A binder for this site on the Fe-S metabolism associated domain-containing protein has to satisfy several kinds of chemistry at once. A tryptophan and some leucines offer greasy surface, but they sit among arginines, glutamates and a serine-bearing loop. Covering the oily parts risks taking water away from polar groups that then need new partners.

The target sequence: MNPVLPEQAQEALDAFGHTASWEQRARLLLQWGERLAPLAEHERQEEHRVHGCESLVWLLGEQRDGHWRFRADSDARLIRGLLAVLLARVDGIETRELARLDLNDWFTCLGLSRQLSPSRSNGLNAVLQRMRELAGQTAG

The starting design, an 80-residue minibinder: MDVRDLFGPENSRELARVLYERNDHEVIEELFREQGVSRAKDVVLDILEVYLLSPDYGTPEARARAARWQALLDRLHALQ

Modelled complex:
Amino acid sequence: MNPVLPEQAQEALDAFGHTASWEQRARLLLQWGERLAPLAEHERQEEHRVHGCESLVWLLGEQRDGHWRFRADSDARLIRGLLAVLLARVDGIETRELARLDLNDWFTCLGLSRQLSPSRSNGLNAVLQRMRELAGQTAG
Amino acid sequence: MDVRDLFGPENSRELARVLYERNDHEVIEELFREQGVSRAKDVVLDILEVYLLSPDYGTPEARARAARWQALLDRLHALQ
């Protein structure tokens, strides 16, 4: 089964597929983080915090017609890059697909599995879990 | 200041900054022995992040320092 990837997810696959070194991938992550629209100050509040991350991370989500759109922010530039890549994969995702999403598979497809420390991986899993919690609160 | 005071995970950014500034590779071997390969790899990745974002990024001196950290990262990957 080949799910249709969001447009930005396909763009990420194309971009990261041309990287050959840690530094190239890290610089590309920083560039992707620049795409992440910063949250407003009133949105950077405790209720939107994602815990389990070494950096400050906030996550908001909304659903329209069964499809989710998330927004996120962080005080750390490289973390913003990782968030941007994750958001690219889940843009417009249906609740059931979000529940089945394999984060490790996505980052492996991008060539980023060796780029992530265990603490970075745990932080990203905390973000995905929070996305699922938000989707579960509204799932019928 | 004894860098071992920074071995707790809550101090990872400060530890990485200190180790990058001091160019002190031996501390990573101690961290590996005490806390394992995953923790050591995490800190070396944090050190490389400090290099990436530093004002002296790309200078010959900074590149030489970073190359040794990258070689250490490669060794840690091989142990997994």
């Amino acid at each position: 089964m080949n799910p249709v990837l969001p447009e930005q997810a396909q763009e990420a696959l194309d971009a990261f597929g041309h990287t050959a070194s840690w530094e190239q991938r890290a610089r590309l992550l920083l560039q992707w983080g620049e795409r992440l629209a910063p949250l407003a100050e009133h949105e950077r509040q405790e209720e939107h915090r994602v815990h389990g991350c070494e950096s400050l991370v906030w996550l908001l989500g909304e659903q329209r017609d069964g499809h989710w759109r998330f927004r996120a922010d962080s005080d750390a530039r490289l973390i913003r890059g990782l968030l941007a890549v994750l958001l690219a994969r889940v843009d417009g995702i249906e609740t059931r697909e979000l529940a089945r999403l394999d984060l490790n598979d996505w980052f492996t497809c991008l060539g980023l599995s060796r780029q992530l420390s265990p603490s970075r991986s745990n932080g990203l899993n905390a973000v995905l879990q929070r996305m699922r919690e938000l989707a579960g609160q509204t799932a019928g | 200041m004894d860098v071992r005071d920074l071995f707790g995970p809550e101090n990872s950014r400060e530890l990485a900054r200190v180790l990058y500034e001091r160019n002190d590779h031996e501390v990573i071997e101690e961290l590996f022995r005490e806390q394992g390969v995953s923790r050591a790899k995490d800190v070396v990745l944090d050190i490389l992040e400090v290099y990436l974002l530093s004002p002296d990024y790309g200078t010959p001196e900074a590149r030489a320092r970073a190359a040794r950290w990258q070689a250490l990262l490669d060794r840690l990957h091989a142990l997994q």

All structures and binding outcomes here were computed, and none was measured in the lab.

At the start, the binder's fourth helix supplied most of the contacts, running past the target's S117 and R120 toward W22, A26 and L30. Its fifth helix reached the target's W22 and R114. Each round applied a few swaps to the running best and was judged against it.

Round 1 was Q70K+L72V, both in the binder's fifth helix. Q70 rested against the target's W22, while L72 had no steady contact. The bottom line was improved predicted binding, so both swaps were kept. K70 still lay against W22, V72 stayed clear of the target, and the binder's L52 lost touch with the target's L30. Lysine can sit favorably on an aromatic ring, but the contacts did not explain the gain.

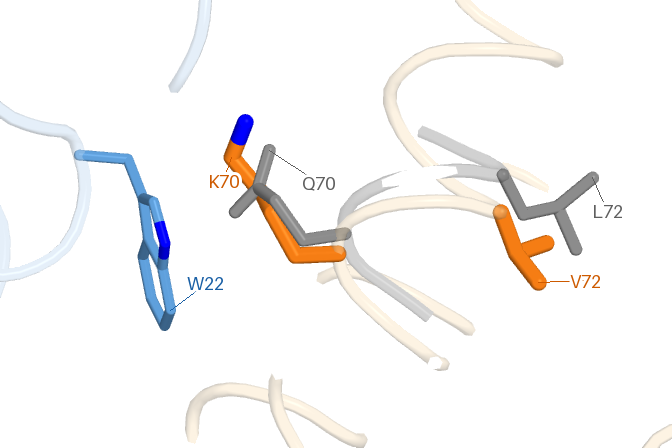
Q70K+L72V near the target's W22, with old side chains in gray, new ones in orange and target residues in blue. These views use one predicted model apiece and draw its polar contacts as dashes; the discussion ignores those that don't recur across predictions.

Round 2 tried Y57P+A66F. The binder's loop residue Y57 touched and hydrogen-bonded to the target's E23 and R27, while A66, in the fifth helix, made no lasting contact. Modelled binding rose, and this became the running best. P57 only grazed R27, but F66 now met the target's W22. The binder's L45 also reached W22, and its L52 gained packing and a backbone hydrogen bond with R27. Better burial of the tryptophan is a plausible cause, though proline may also have helped by stiffening the loop.

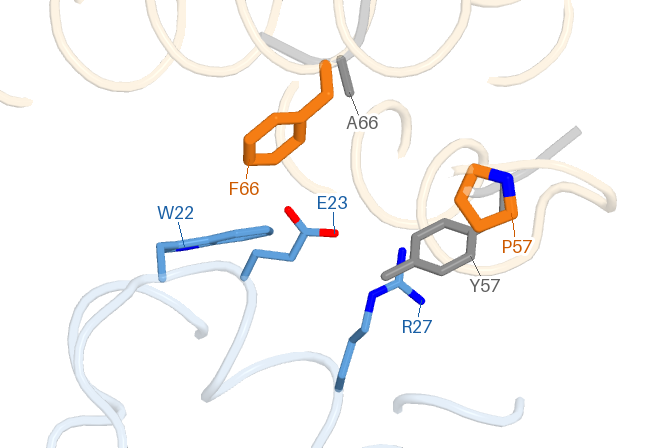
Y57P+A66F with the target's W22, E23 and R27.

Round 3 brought L45A+K70H. The binder's L45, in the fourth helix, lay against the target's W22 and S117, and K70 against W22. The pair rendered the binder less sticky in the model and was dropped. H70 kept the tryptophan contact, but A45 merely brushed the target's S117 and R120, and the binder's D42 no longer packed against S117. Alanine probably left a gap, although the histidine may share the blame.

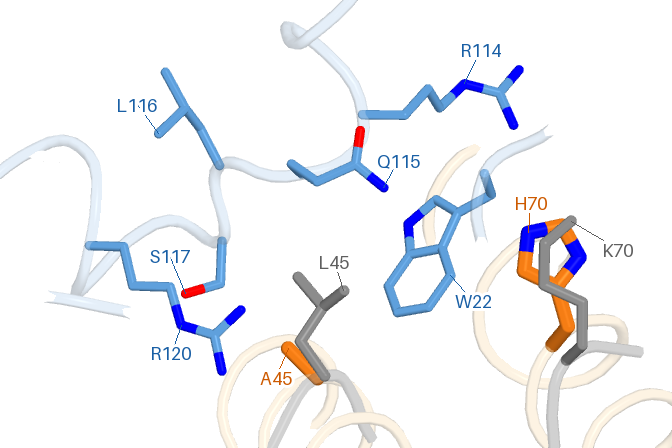
L45A+K70H with the target's W22, R114 to S117, and R120.

Round 4 made E49I+L52P in the binder's fourth helix. E49 touched the target's L78 and formed a salt bridge with R120. L52 leaned on the target's W22, A26 and R27, with a backbone hydrogen bond to R27. In this variant the predicted bond with the target was far weaker than in the running best, and no reliable bound arrangement emerged. Isoleucine cannot make a salt bridge and proline disrupts helices, so either could have been responsible.

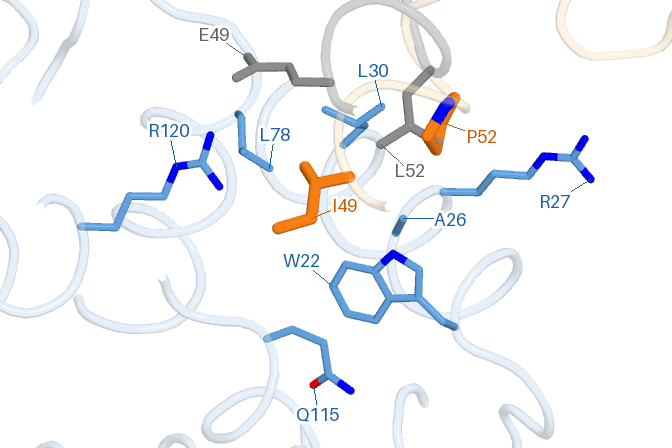
E49I+L52P with target residues including W22, R27, L78 and R120.

Round 5 was D42F+L45F, also in the fourth helix. The binder's D42 hydrogen-bonded to the target's S117 and the backbone of S119, despite the like charge of E54 nearby. L45 touched W22 and S117. The predicted effect on binding was strongly unfavorable, and the model could not place the variant with confidence. Phenylalanine at 42 has no way to make those hydrogen bonds, a likely cost that leaves the effect of F45 unknown.

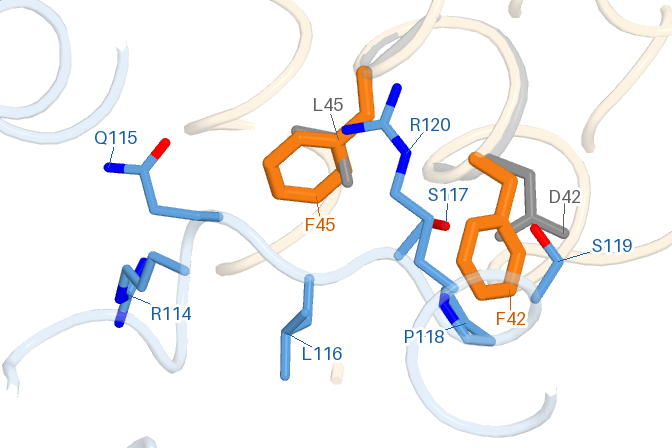
D42F+L45F laid onto the earlier design's pose, beside the target's R114 to R120.

Round 6 paired Y51H+F66Y. Y51, in the binder's fourth helix, touched and hydrogen-bonded to the target's E23, and F66 sat against W22. The upshot was much poorer predicted binding, with no trustworthy complex to inspect. Both swaps made a ring more polar, which may have been a poor match for the surface around the tryptophan.

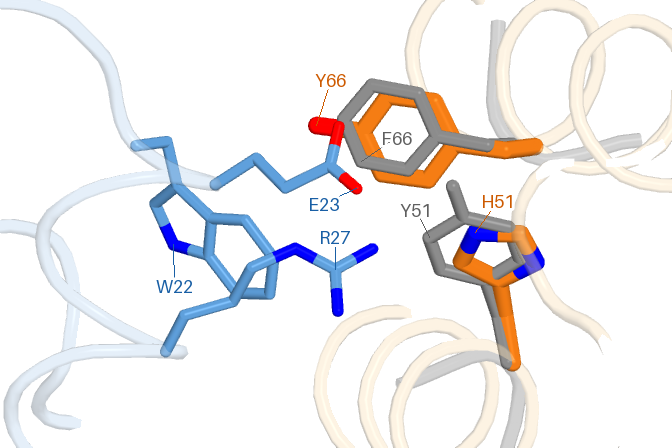
Y51H+F66Y with the target's W22, E23 and R27.

Round 7 tried L48V+F66Q. The binder's L48 and F66 met the target's W22 from the fourth and fifth helices, respectively. Modelled binding dropped sharply, and the docking was again uncertain. Valine is shorter than leucine and glutamine is polar, so together they probably stripped away much of the tryptophan's oily cover. Round 2's design remained the running best.

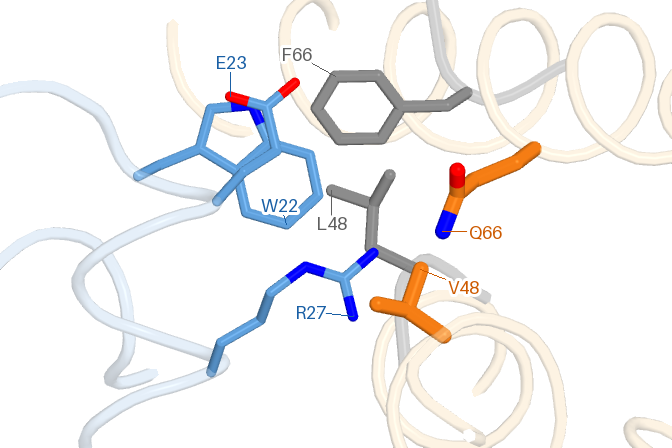
L48V+F66Q with the target's W22, E23 and R27.

Round 8 introduced L45Y+H77D. The binder's L45 touched the target's W22 and S117, and its H77, in the fifth helix, rested on R114. These swaps made the binder stickier in the model and were carried forward. Y45 kept the old contacts, extended along the target's Q115 and L116, and hydrogen-bonded to the backbone of R114. D77 formed a salt bridge with that arginine. The binder's K41 also reached the target's P118, while D42 let go of S117. A ring with a polar tip and a complementary charge both seem suited to this loop, and either could have driven the gain.

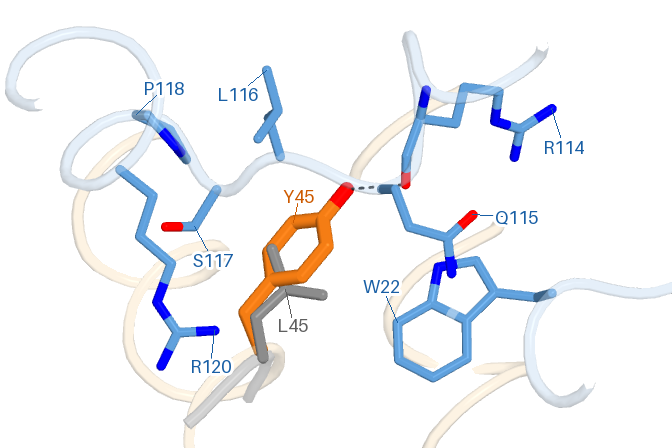
L45Y with the target's W22, R114 to P118, and R120.

Round 9 was F32K+Y45L. F32, in the binder's third helix, had no steady target contact, while Y45 stretched from the target's W22 along the R114 loop. The variant's bond with the target was computed to be weaker than the running best's. L45 touched W22, S117 and R120 but lost Q115, L116 and the backbone hydrogen bond. The binder's D42 shifted from S119 to S117, and its R63 came close to the target's like-charged R27. Losing the tyrosine probably mattered, though K32, still away from the target, could have unsettled the fold.

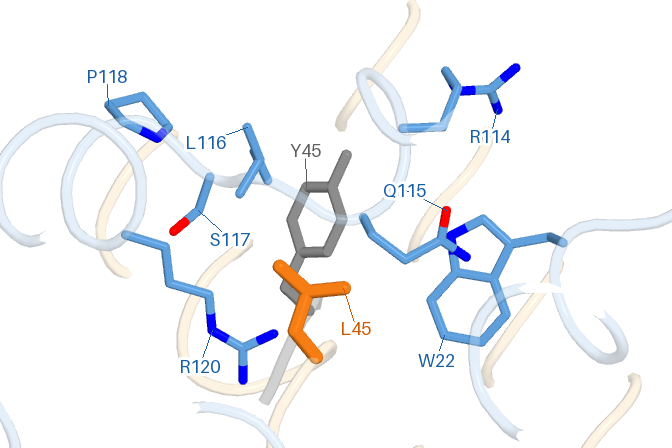
Y45L with the target's W22, R114 to P118, and R120.

Round 10 combined S38D+Y51F in the fourth helix. The binder's S38 touched the target's P118, and Y51 hydrogen-bonded to E23. The predicted effect on binding was about nil, so the running best stood. D38 still touched P118, F51 only skimmed the target's E23 and R27, and the binder's R63 again approached R27. The tyrosine's hydrogen bond looked dispensable here, unless D38 made up for it.

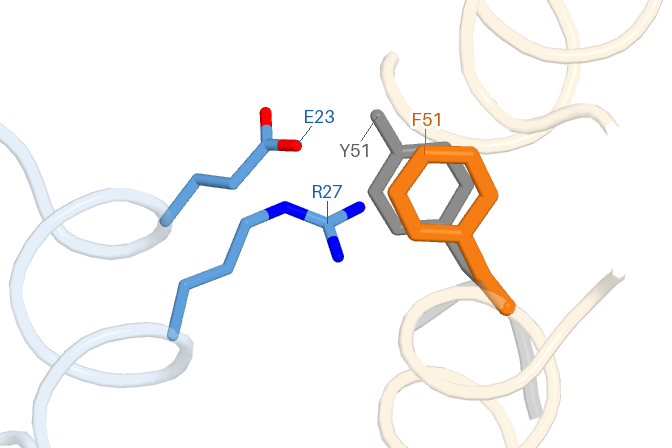
Y51F with the target's E23 and R27.

Round 11 made D46N+L52F in the same helix. The binder's D46 had a salt bridge with the target's R120, and L52 sat against W22, A26 and R27. The net result was far poorer predicted binding. N46 kept only a hydrogen bond to R120. F52 spread onto the target's E23 and L30 but lacked the backbone hydrogen bond to R27, and the binder's L53 lost L30. The extra contact was evidently not enough: the missing charge, a crowding ring or both may have outweighed it.

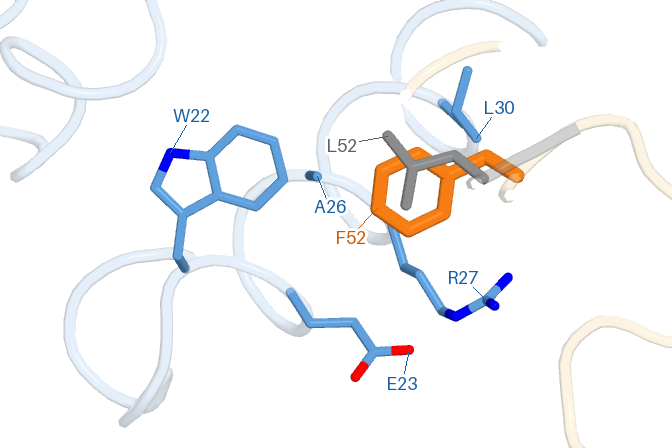
L52F with the target's W22, E23, A26, R27 and L30.

Round 12 tried F32K+Y45L+Y51F. The binder's F32 was away from the interface, Y45 lined the target's R114 loop, and Y51 bonded to E23. Modelled binding fell steeply. L45 again gave up much of the loop, and F51 had no steady contact. Only Y51F separated this from round 9's milder decline, suggesting that the tyrosine at 51 mattered more in this already compromised design.

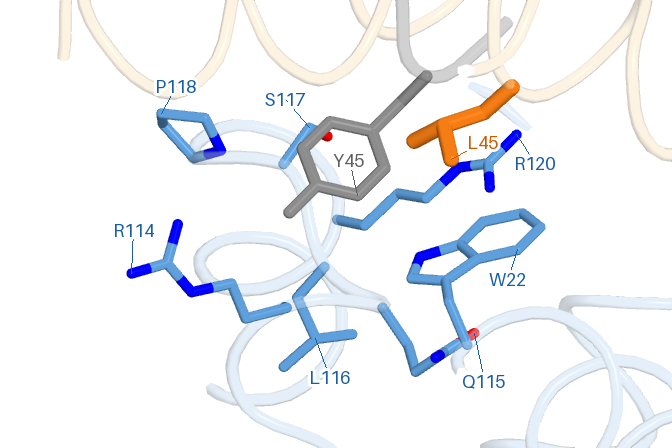
Y45L with the target's W22, R114 to P118, and R120.

Round 13 was D42L+P57V. The binder's D42 now touched the target's P118 and hydrogen-bonded to S119, including its backbone, while P57 hardly reached R27. The swaps left the binder far less sticky in the model, with no dependable placement on the target. As in round 5, an oily residue at 42 could not supply the hydrogen bonds, though valine may also have altered the binder's loop.

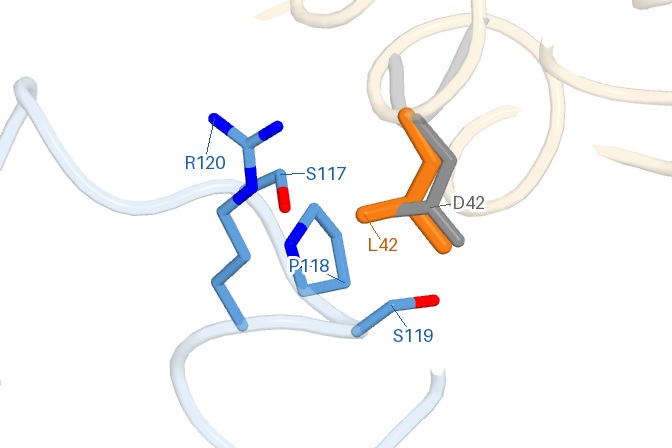
D42L laid onto the earlier design's pose, beside the target's S117, P118, S119 and R120.

Round 14 put K41P+D42N+L52I into the fourth helix. The binder's K41 touched the target's P118, D42 held S119, and L52 met W22, A26 and R27. This variant's predicted bond was much weaker than the running best's, and its position on the target was unresolved. Proline and the branched isoleucine both suit helices less well than the residues they replaced, so the result says little about asparagine by itself.

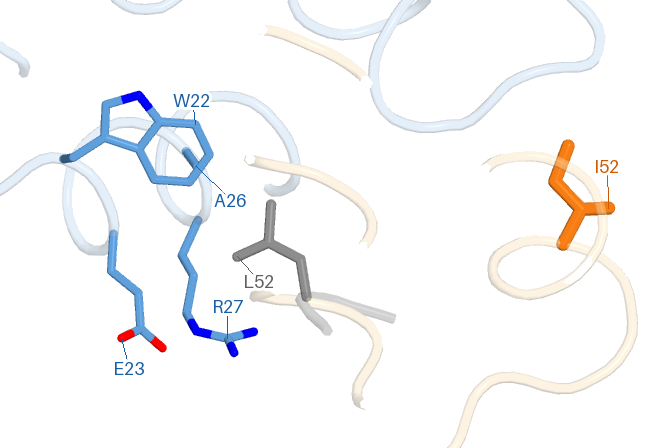
L52I laid onto the earlier design's pose, with the target's W22, E23, A26 and R27.

Round 15 brought I28F+Y51F+K70Y. I28, in the binder's third helix, had no steady target contact, Y51 bonded to the target's E23, and K70 lay on W22. The computed effect on binding was favorable, and all three swaps entered the running best. Y70 stayed on W22 and added a hydrogen bond to the target's R114. F51 touched E23, F28 remained off the interface, and the binder's S38 left P118. Given Y51F's earlier showings, Y70 is the likeliest contributor, but it was never tested alone.

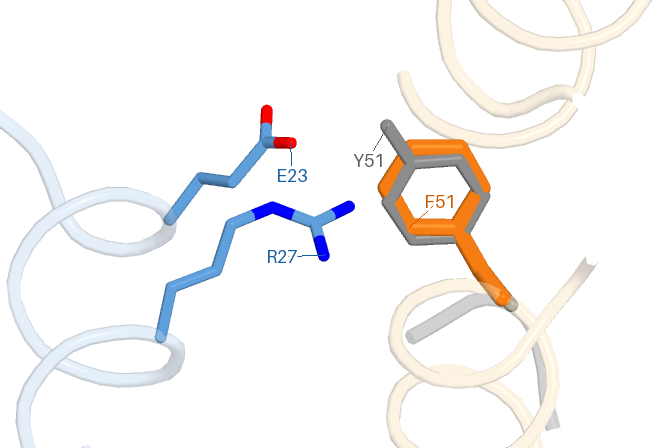
Y51F with the target's E23 and R27.

Round 16 was L73T+D77A in the fifth helix. The binder's L73 lightly brushed the target's W22 and R114, and D77 formed a salt bridge with R114. The verdict was much poorer predicted binding. T73 gained a hydrogen bond to R114, but A77 made no steady contact, and the binder's L52 lost its backbone bond to R27. A neutral hydroxyl was probably a poor substitute for a carboxylate beside this arginine.

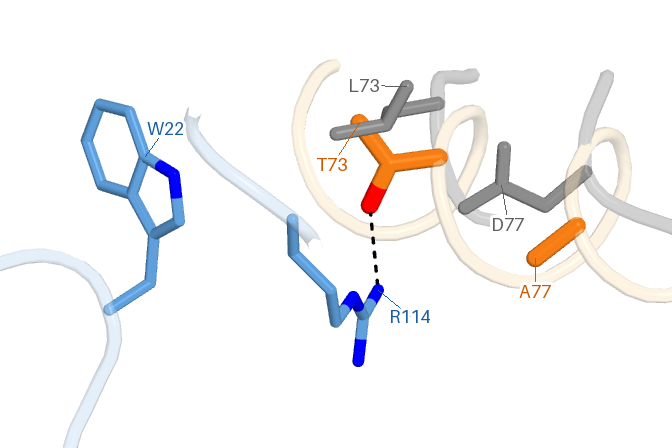
L73T+D77A with the target's W22 and R114.

Round 17 tried Y45L+R63Q+D77H. The binder's Y45 lined the target's R114 loop, while its R63 and D77, both in the fifth helix, made salt bridges with E23 and R114, respectively. Modelled binding dropped a long way. L45 retained just W22 and S117, Q63 scarcely met E23, and H77 simply rested on R114. Losing the charge pairs along with the tyrosine's reach plausibly compounded the damage.

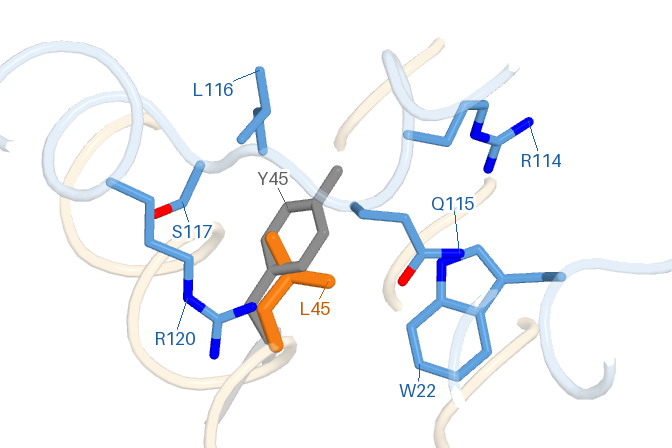
Y45L with the target's W22, R114 to S117, and R120.

Round 18 paired Y45V+P57E. The binder's Y45 spanned the target's W22 and R114 to S117, and P57 grazed R27. The pair rendered the binder much less sticky in the model. V45 reached only S117. E57 gained a salt bridge with R27 but sat near the target's negatively charged E23, and the binder's F51 lost contact with E23. Valine was probably too short, and the new charge brought repulsion along with attraction.

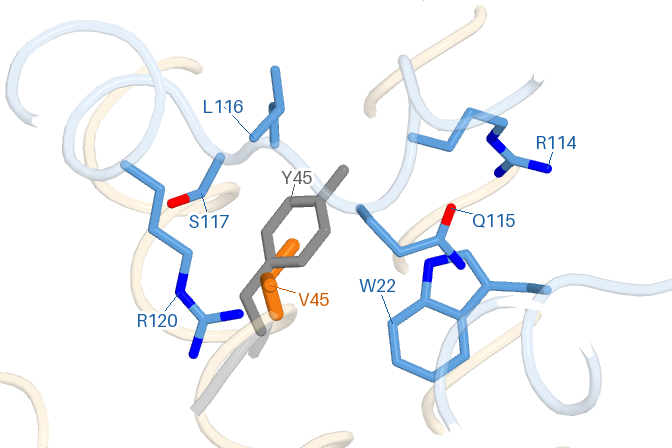
Y45V with the target's W22, R114 to S117, and R120.

The best design overall was round 15's, carrying I28F+L45Y+Y51F+Y57P+A66F+Q70Y+L72V+H77D. It was predicted to bind far better than the start, with a confidently modelled interface.

Its sequence: MDVRDLFGPENSRELARVLYERNDHEVFEELFREQGVSRAKDVVYDILEVFLLSPDPGTPEARARFARWYAVLDRLDALQ

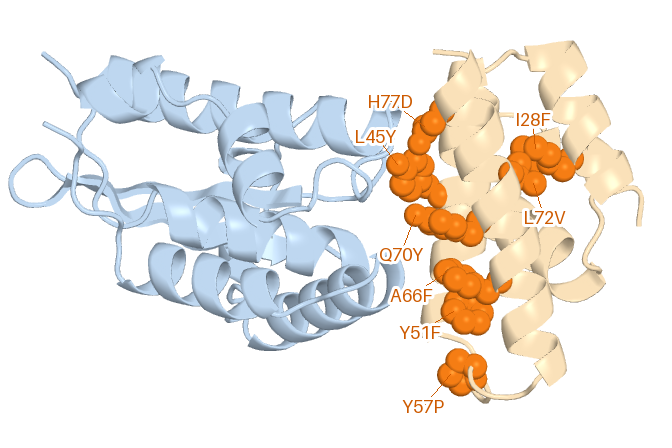
The final complex, with the target in pale blue, the binder in pale orange and side chains that differ from the start as orange spheres.

Since the swaps came in groups, the lessons are inferences. The predictions favor surrounding the target's W22 with large nonpolar surfaces: leucines at binder positions 48 and 52, phenylalanine at 66, and tyrosines at 45 and 70, whose hydroxyls can also reach the target's R114. Around that core, they favor matched charges and hydrogen bonds: binder D74 and D77 for the target's R114, D46 and E49 for R120, R63 for E23, and D42 for S117 and S119.

The designs that fared worse in the predictions point to what to avoid in the binder: small or aliphatic replacements for Y45, polar replacements for F66, oily residues at 42, a different shape at 52, prolines within the fourth helix, and removing the acids that face the target's arginines.